# Substitutions in a minibinder designed against SixA

The starting design was a 75-residue minibinder with two helices separated by a stretch of loops and short strands. It had no well-defined position on its target, the bacterial phosphohistidine phosphatase SixA. Every structure and binding verdict here is a prediction from a modeled interface, not a measurement.

Target sequence: MKVYLVRHGEAASSNENPQRPLTHTGRKDTEKVAEFIGRLCLKVTAIEHSGKLRAQQTADILGASVELEEGVAKADGLTPNDDVEPWIRELSRAERDLMLVGHLPFLGRLASALLTGSQDPTIANFNPSTVLCLERTDEGAWYISWLLSPELLPST

Starting binder: SKEAEKKMLKRLIESLERAIKNEPSIFGNFLKLPSGKEFKGLVNEDGTLIPEFEDAKKKAKELIKEFKEKLKKLN

Structure prediction before any mutation:
Amino acid sequence: MKVYLVRHGEAASSNENPQRPLTHTGRKDTEKVAEFIGRLCLKVTAIEHSGKLRAQQTADILGASVELEEGVAKADGLTPNDDVEPWIRELSRAERDLMLVGHLPFLGRLASALLTGSQDPTIANFNPSTVLCLERTDEGAWYISWLLSPELLPST
Amino acid sequence: SKEAEKKMLKRLIESLERAIKNEPSIFGNFLKLPSGKEFKGLVNEDGTLIPEFEDAKKKAKELIKEFKEKLKKLN
């Protein structure tokens, strides 16, 4: 079982736009990541996001590049300061692959808790538009499969 | 702490060993240990992904060796 933890793309500041949509750069970076991921032919049950506009927009871009059984939807518990424990329990029981689009510090805490049992210190560089793939074994242990961020990809 | 560092090093070693056995994996610059030490992932000197699987595998073997040595020093 695999989970894909995604930090939303670069977003406008709240002073610039209170809804904080993706910037032009944030959209382009997410599209670059999505194009690369499309070549991996990922299959996920759903893409779930925090409901923040920046997360929804990121989820929609990525959703066009993966095979989805159920589609893109908002889920509770993915905002920046939500408790990770409900998602640890959900992911421990999940039998189908999921993509979660969210924020820091939540994603960092969730990743560390899955990998080590402790939310701190965080271990991944979640730059905007980063995708971290974690895999759960049949024994319930979590491993890093890969991490992809836009700076790892050529400028095209 | 020392115990968090040991646990993370073990997870990284196991993750890299699984990547070598399984078909192509993409590793980025996520390498920050609980001690705060940063390492480059499976990337070229300019920070871009290593495109060839066999070259990425060689880098993974080097990191495994390095992390095993760090783990021994913590015992």

Each mutant was made from, and compared with, the best design so far, called the parent. All substitutions were in the binder, and residues belong to the binder unless labelled as the target's.

## F27Y + G28L

Phe27 and Gly28 were loop neighbours with no assignable contacts. The substitutions seemed not to matter for predicted binding. An added hydroxyl and a new hydrophobic side chain left the binder's position uncertain, and the parent was kept.

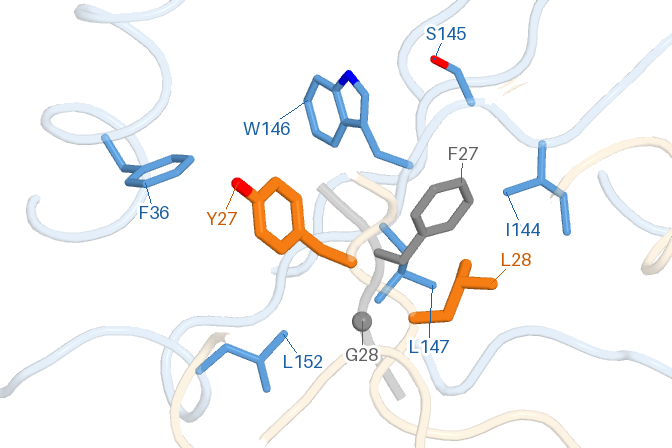
F27Y + G28L near target Phe36, Trp146 and Leu147, with old side chains gray, new ones orange and target residues blue. Throughout, dashed lines are the polar contacts of just the one model drawn; the discussion ignores those that don't recur across predictions.

## R11L + V43I

Arg11 lay in the first helix and Val43 in a loop, neither with known partners. Predicted binding by this mutant trailed the parent's. It too lacked a reliable placement, so contacts could not explain the drop.

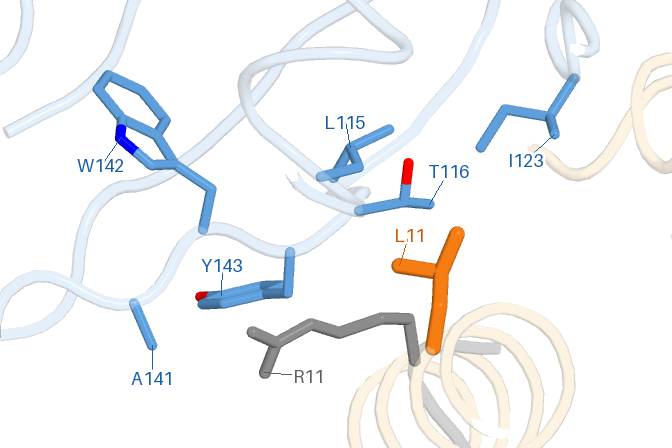
R11L with target Leu115, Trp142 and Tyr143.

## I26S + G28N

Loop residues Ile26 and Gly28 likewise had no established contacts. According to the prediction, the mutant bound worse than the parent. Its position stayed unresolved, leaving the cause open, and the starting design remained the parent.

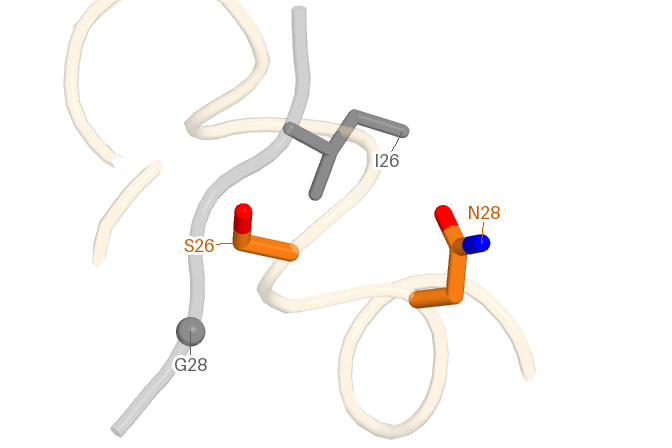
I26S + G28N, with the old binder laid onto the new pose and no target residue near enough to draw.

## P51F + K70E

Pro51 sat in a loop and Lys70 in the second helix of the still unplaced binder. The pair made predicted binding stronger, and this mutant became the parent.

The binder now had a well-defined position. Phe51 packed against target Phe36, while Glu70 made no consistent target contact. Two aromatic rings burying each other's surface offered a plausible anchor, although neither substitution was tested alone.

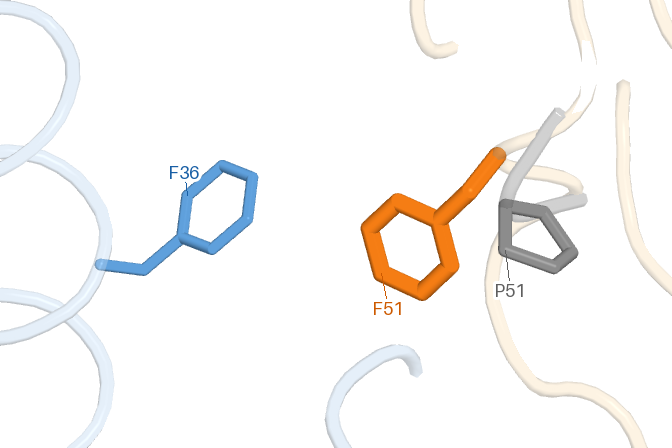
P51F beside target Phe36.

## M8N + S15A

In the first helix, Met8 packed against target Leu115 and Thr116. Ser15 rested on target Ile144 and hydrogen-bonded to its backbone. The substitutions seemed to hurt predicted binding greatly.

The binder's placement became uncertain again. Asparagine is short and polar for a hydrophobic contact, and alanine has no hydroxyl to offer, so either change could have loosened the helix.

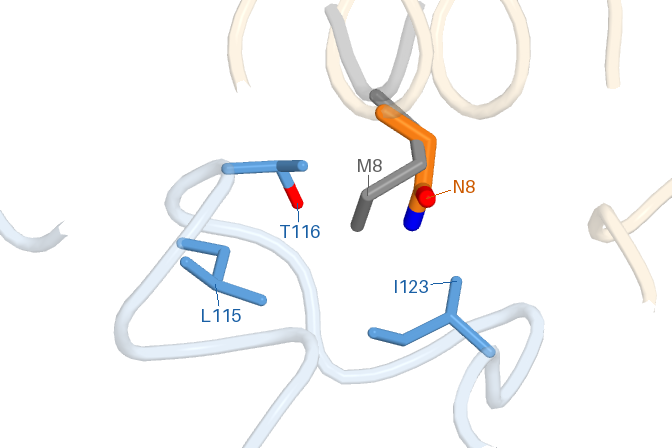
M8N laid onto the parent's pose, with target Leu115, Thr116 and Ile123.

## M8I + R18F

Met8 lay against target Leu115 and Thr116, while Arg18 formed a salt bridge with target Glu135 and packed on target Tyr143. Modeled binding fell short of the parent's.

Ile8 packed on target Pro121 and Ile123 instead, suggesting that a branched side chain could not follow methionine's path. Phe18 touched target Glu135 and Tyr143 but could not pair with a charge. Either difference might have contributed.

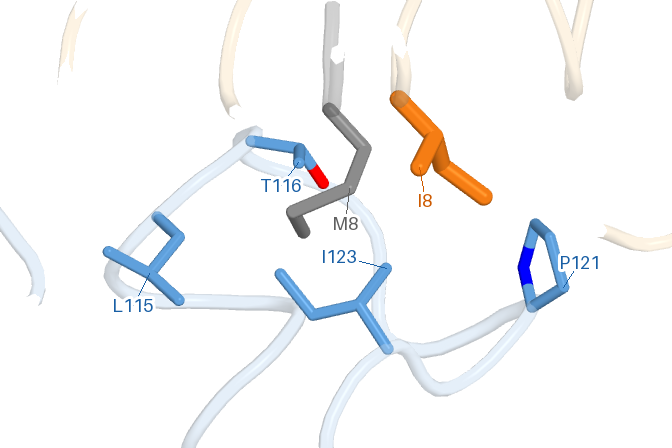
M8I among target Leu115, Thr116, Pro121 and Ile123.

## R11N + G47A

Arg11 hydrogen-bonded to the backbone of target Leu115 and Trp142 and packed on target Leu115 and Tyr143. Loop residue Gly47 only brushed target Glu151 and Leu152. The mutant was predicted to bind about as well as the parent, which was retained.

Asn11 reproduced arginine's contacts, and Ala47 stayed marginal. Position 11 apparently needed hydrogen bonding more than charge, consistent with the earlier decline of the mutant carrying leucine there. Arg18's salt bridge also disappeared without evident cost.

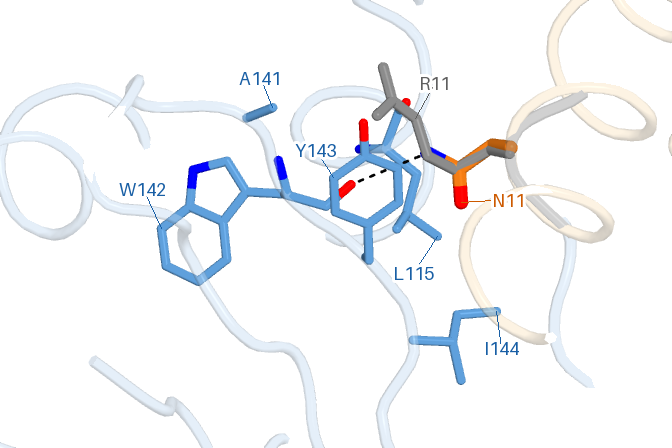
R11N with target Leu115, Trp142 and Tyr143.

## I26Y + F30N

Ile26 packed on target Phe36 and Trp146 and shared a backbone hydrogen bond with target Leu147. The backbone of Phe30 hydrogen-bonded to target Asn125. These substitutions strengthened predicted binding and were carried forward.

Tyr26 kept the contact with target Trp146 and the backbone bond, while Asn30 merely grazed target Asn125. Ala4's packing on target Pro121 and Arg18's salt bridge were lost. The contacts therefore did not explain the gain, though an aromatic ring may have suited the target's tryptophan.

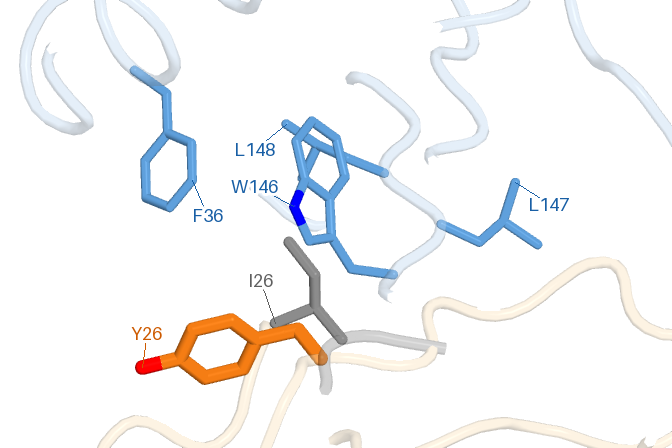
I26Y with target Phe36, Trp146, Leu147 and Leu148.

## E38L + F51Q

Glu38, in the second strand, lightly touched target Asn125, and Phe51 packed on target Phe36. The pair appeared highly damaging to predicted binding.

The mutant no longer settled into a clear position. Replacing the ring with polar glutamine was the likelier cause, since a defined placement had first appeared along with Phe51, but E38L could not be excluded.

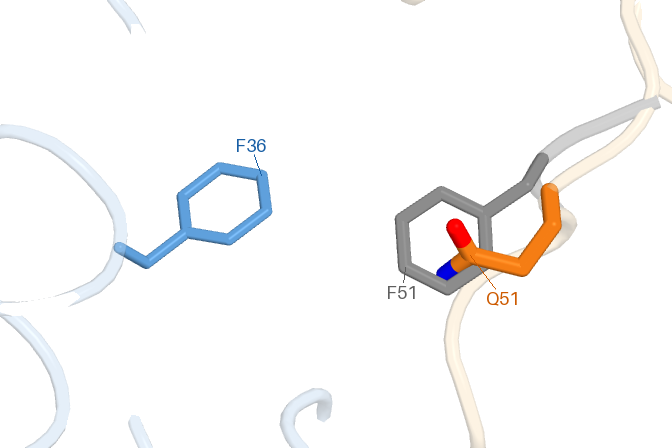
F51Q laid onto the parent's pose, beside target Phe36.

## N30L + V43A

Both loop residues were peripheral, Asn30 grazing target Asn125 and Val43 grazing target Leu152. Computed binding was poorer than the parent's.

Leu30 still only skimmed its neighbour, and Ala43 lost steady contact. Such small changes gave no clear explanation, although leucine may have been ill suited to a polar edge of the site.

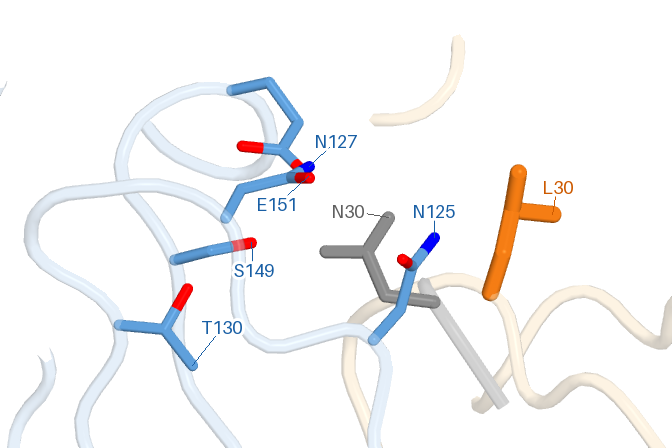
N30L near target Asn125, Asn127 and Ser149.

## Y26F + T48I

Tyr26 packed on target Trp146 and bonded backbone to backbone with target Leu147. Loop residue Thr48 scarcely reached target Leu152. In the prediction, the mutant bound much as the parent did, and it was not kept.

Phe26 preserved both interactions and added packing on target Phe36 and Leu40. Ile48 packed on target Leu152 and Pro154, and Arg11 gained a hydrogen bond to target Tyr143. The tyrosine hydroxyl looked dispensable, and extra contacts did not guarantee improvement.

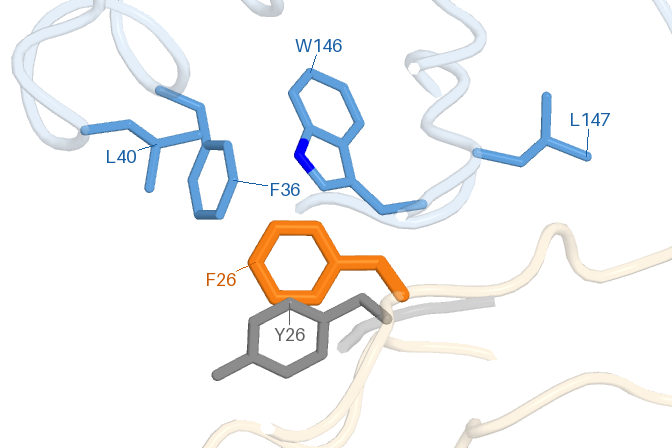
Y26F with target Phe36, Leu40, Trp146 and Leu147.

## S1G + N30H

Ser1, at the N-terminus, had no regular partner, and Asn30 just touched target Asn125. The substitutions made no appreciable difference to predicted binding, so the parent stood.

Gly1 remained free, and His30 made the same light contact. This edge position seemed to accept another polar side chain.

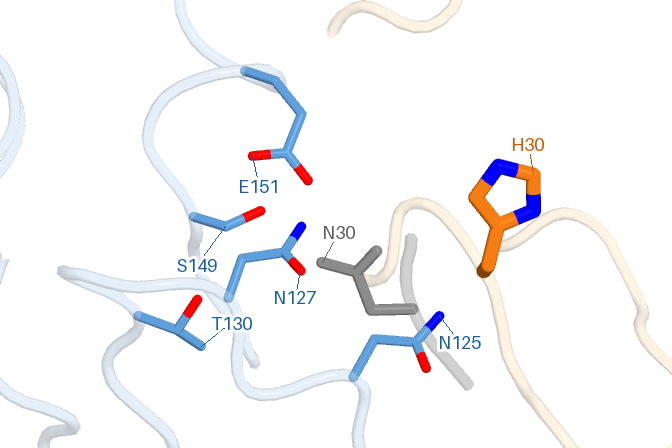
N30H near target Asn125, Asn127 and Ser149.

## E5A + K32Q

Glu5, in the first helix, brushed target Pro121. Lys32, in the first strand, shared a backbone hydrogen bond with target Ile123. Predicted binding seemed indifferent to the pair, and the parent was unchanged.

Both contacts persisted, as is reasonable for a glancing touch and a bond that uses no side chain. Elsewhere, Lys7 gained a hydrogen bond to the backbone of target Thr116, while Asn29 lost one to target Ser149.

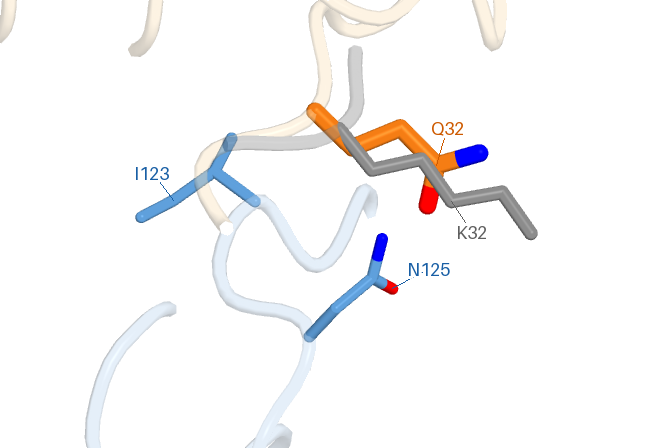
K32Q with target Ile123 and Asn125.

## G28E + L49V

Gly28 made a backbone hydrogen bond with target Leu147. Leu49, also in a loop, made one with target Leu152 and packed against that residue. Predicted binding lagged far behind the parent's.

No dependable placement remained. Glutamate may have brought unwelcome charge or bulk near target Leu147, or the shorter, branched valine may have disturbed the fit against target Leu152. The two effects could not be separated.

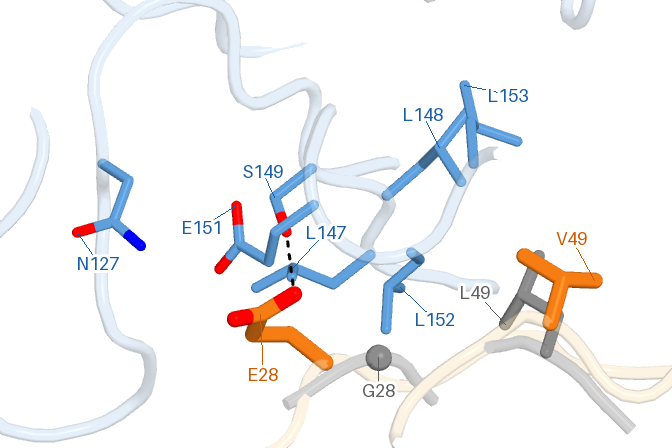
G28E + L49V with target Leu147, Glu151, Leu152 and Leu153.

## P24M + S25I

Loop residue Pro24 had no lasting target contact, and Ser25 only skimmed target Ser145. According to the prediction, this mutant bound far better than the parent, and it took the parent's place.

Met24 packed on target Trp146, whereas Ile25 had no steady partner. New packing also joined Tyr26 to target Leu148, Phe27 to target Ser145 and Phe51 to target Leu153. Gly28 lost its backbone bond, and Met8 and Arg11 lost some packing.

Methionine's flexible, nonpolar chain suits a broad indole ring, and removing proline may have let the loop reseat. Ile25 could also have shaped the loop, so the credit belonged to the pair.

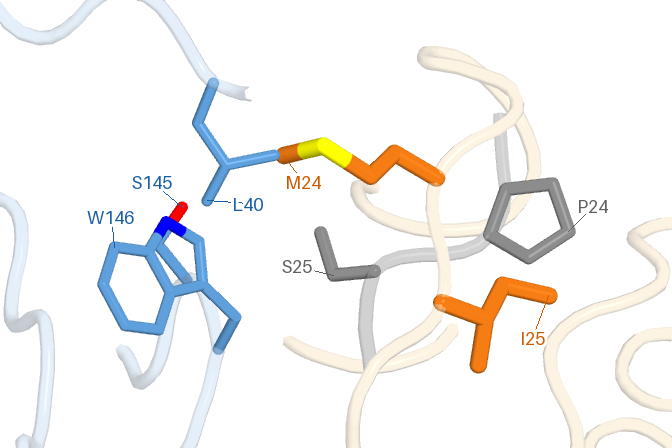
P24M + S25I with target Leu40, Ser145 and Trp146.

## N29L + F51W

Loop residue Asn29 hydrogen-bonded to target Ser149 and the backbone of target Asn125, and packed on target Leu147. Phe51 packed on target Phe36, Leu153 and Pro154. The substitutions made predicted binding much weaker.

Leu29 kept the packing but lost the hydrogen bonds, and Trp51 touched only target Phe36. Arg11 regained packing on target Leu115. The missing polar links, a poor fit of the larger ring, or both probably accounted for the loss.

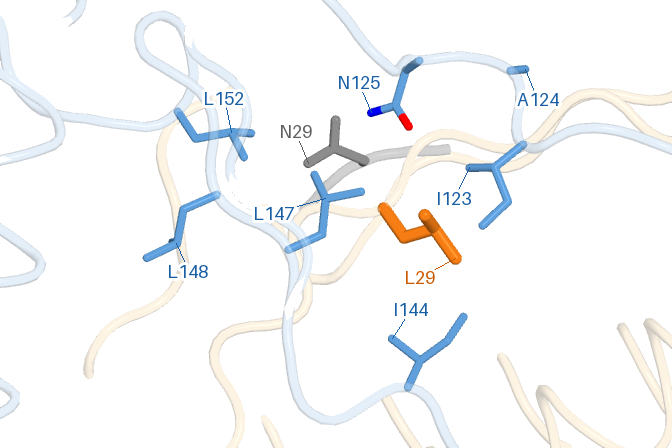
N29L with target Ala124, Asn125, Ile144 and Leu147.

## S15G + N30S

Ser15 packed on target Tyr143 and Ile144 and hydrogen-bonded to the latter's backbone. In this parent, Asn30 shared a backbone hydrogen bond with target Ala124. The pair seemed to hurt predicted binding.

Both new residues made only glancing contacts, and their hydrogen bonds were gone. Added packing by Arg11, Tyr26 and Phe27 did not compensate. As with alanine earlier, losing the hydroxyl at position 15 may have mattered, and glycine also tends to destabilize helices.

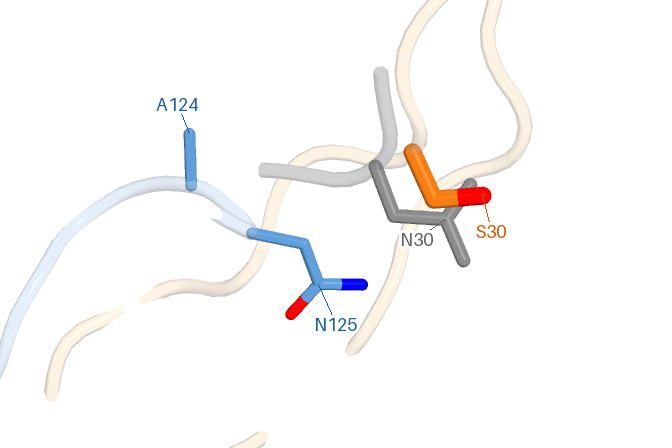
N30S beside target Ala124 and Asn125.

## The resulting design

The best design was the P24M + S25I mutant, carrying P24M + S25I + I26Y + F30N + P51F + K70E relative to the start. It had a confidently modeled interface and far better predicted binding than the starting design.

Final binder: SKEAEKKMLKRLIESLERAIKNEMIYFGNNLKLPSGKEFKGLVNEDGTLIFEFEDAKKKAKELIKEFKEELKKLN

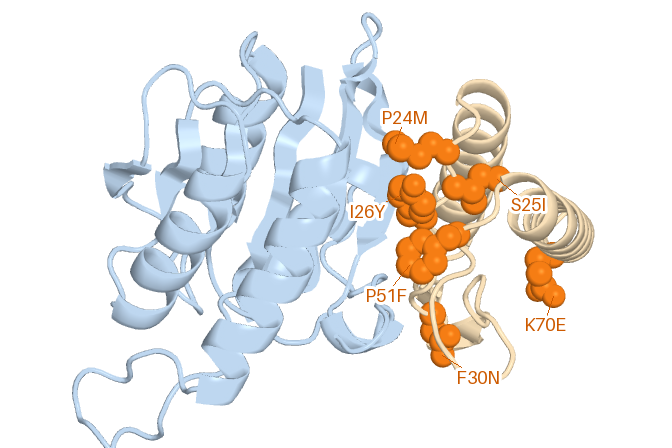
The final complex, with the target pale blue, the binder pale orange and side chains that differ from the start as orange spheres.

## What SixA wants from a binder

The predictions favored hydrophobic cover for target Phe36, Trp146 and the nearby leucines. Methionine at binder position 24 and an aromatic ring at 26, either tyrosine or phenylalanine, served around target Trp146. Phe27 lay on target Ile144 and Ser145, Leu49 on target Leu152, and Phe51 on target Phe36, Leu153 and Pro154.

Along the first helix, they favored flexible, nonpolar Met8 against target Leu115 and Thr116, with hydrogen-bonding side chains at 11 and 15 to meet the target's backbone. Arginine and asparagine both served at 11, and serine did best at 15. Asn29 supplied further polar links, while positions 26, 30, 32 and 49 bonded through their backbones. Arg18 ended up against target Tyr143, its earlier salt bridge apparently optional.

The predictions argued against removing hydrogen-bonding groups at 11, 15 or 29, replacing Met8, shortening Leu49, putting glutamate at 28, or exchanging Phe51 for a polar or larger residue. Because every mutant carried two substitutions, these preferences for individual positions remain inferences.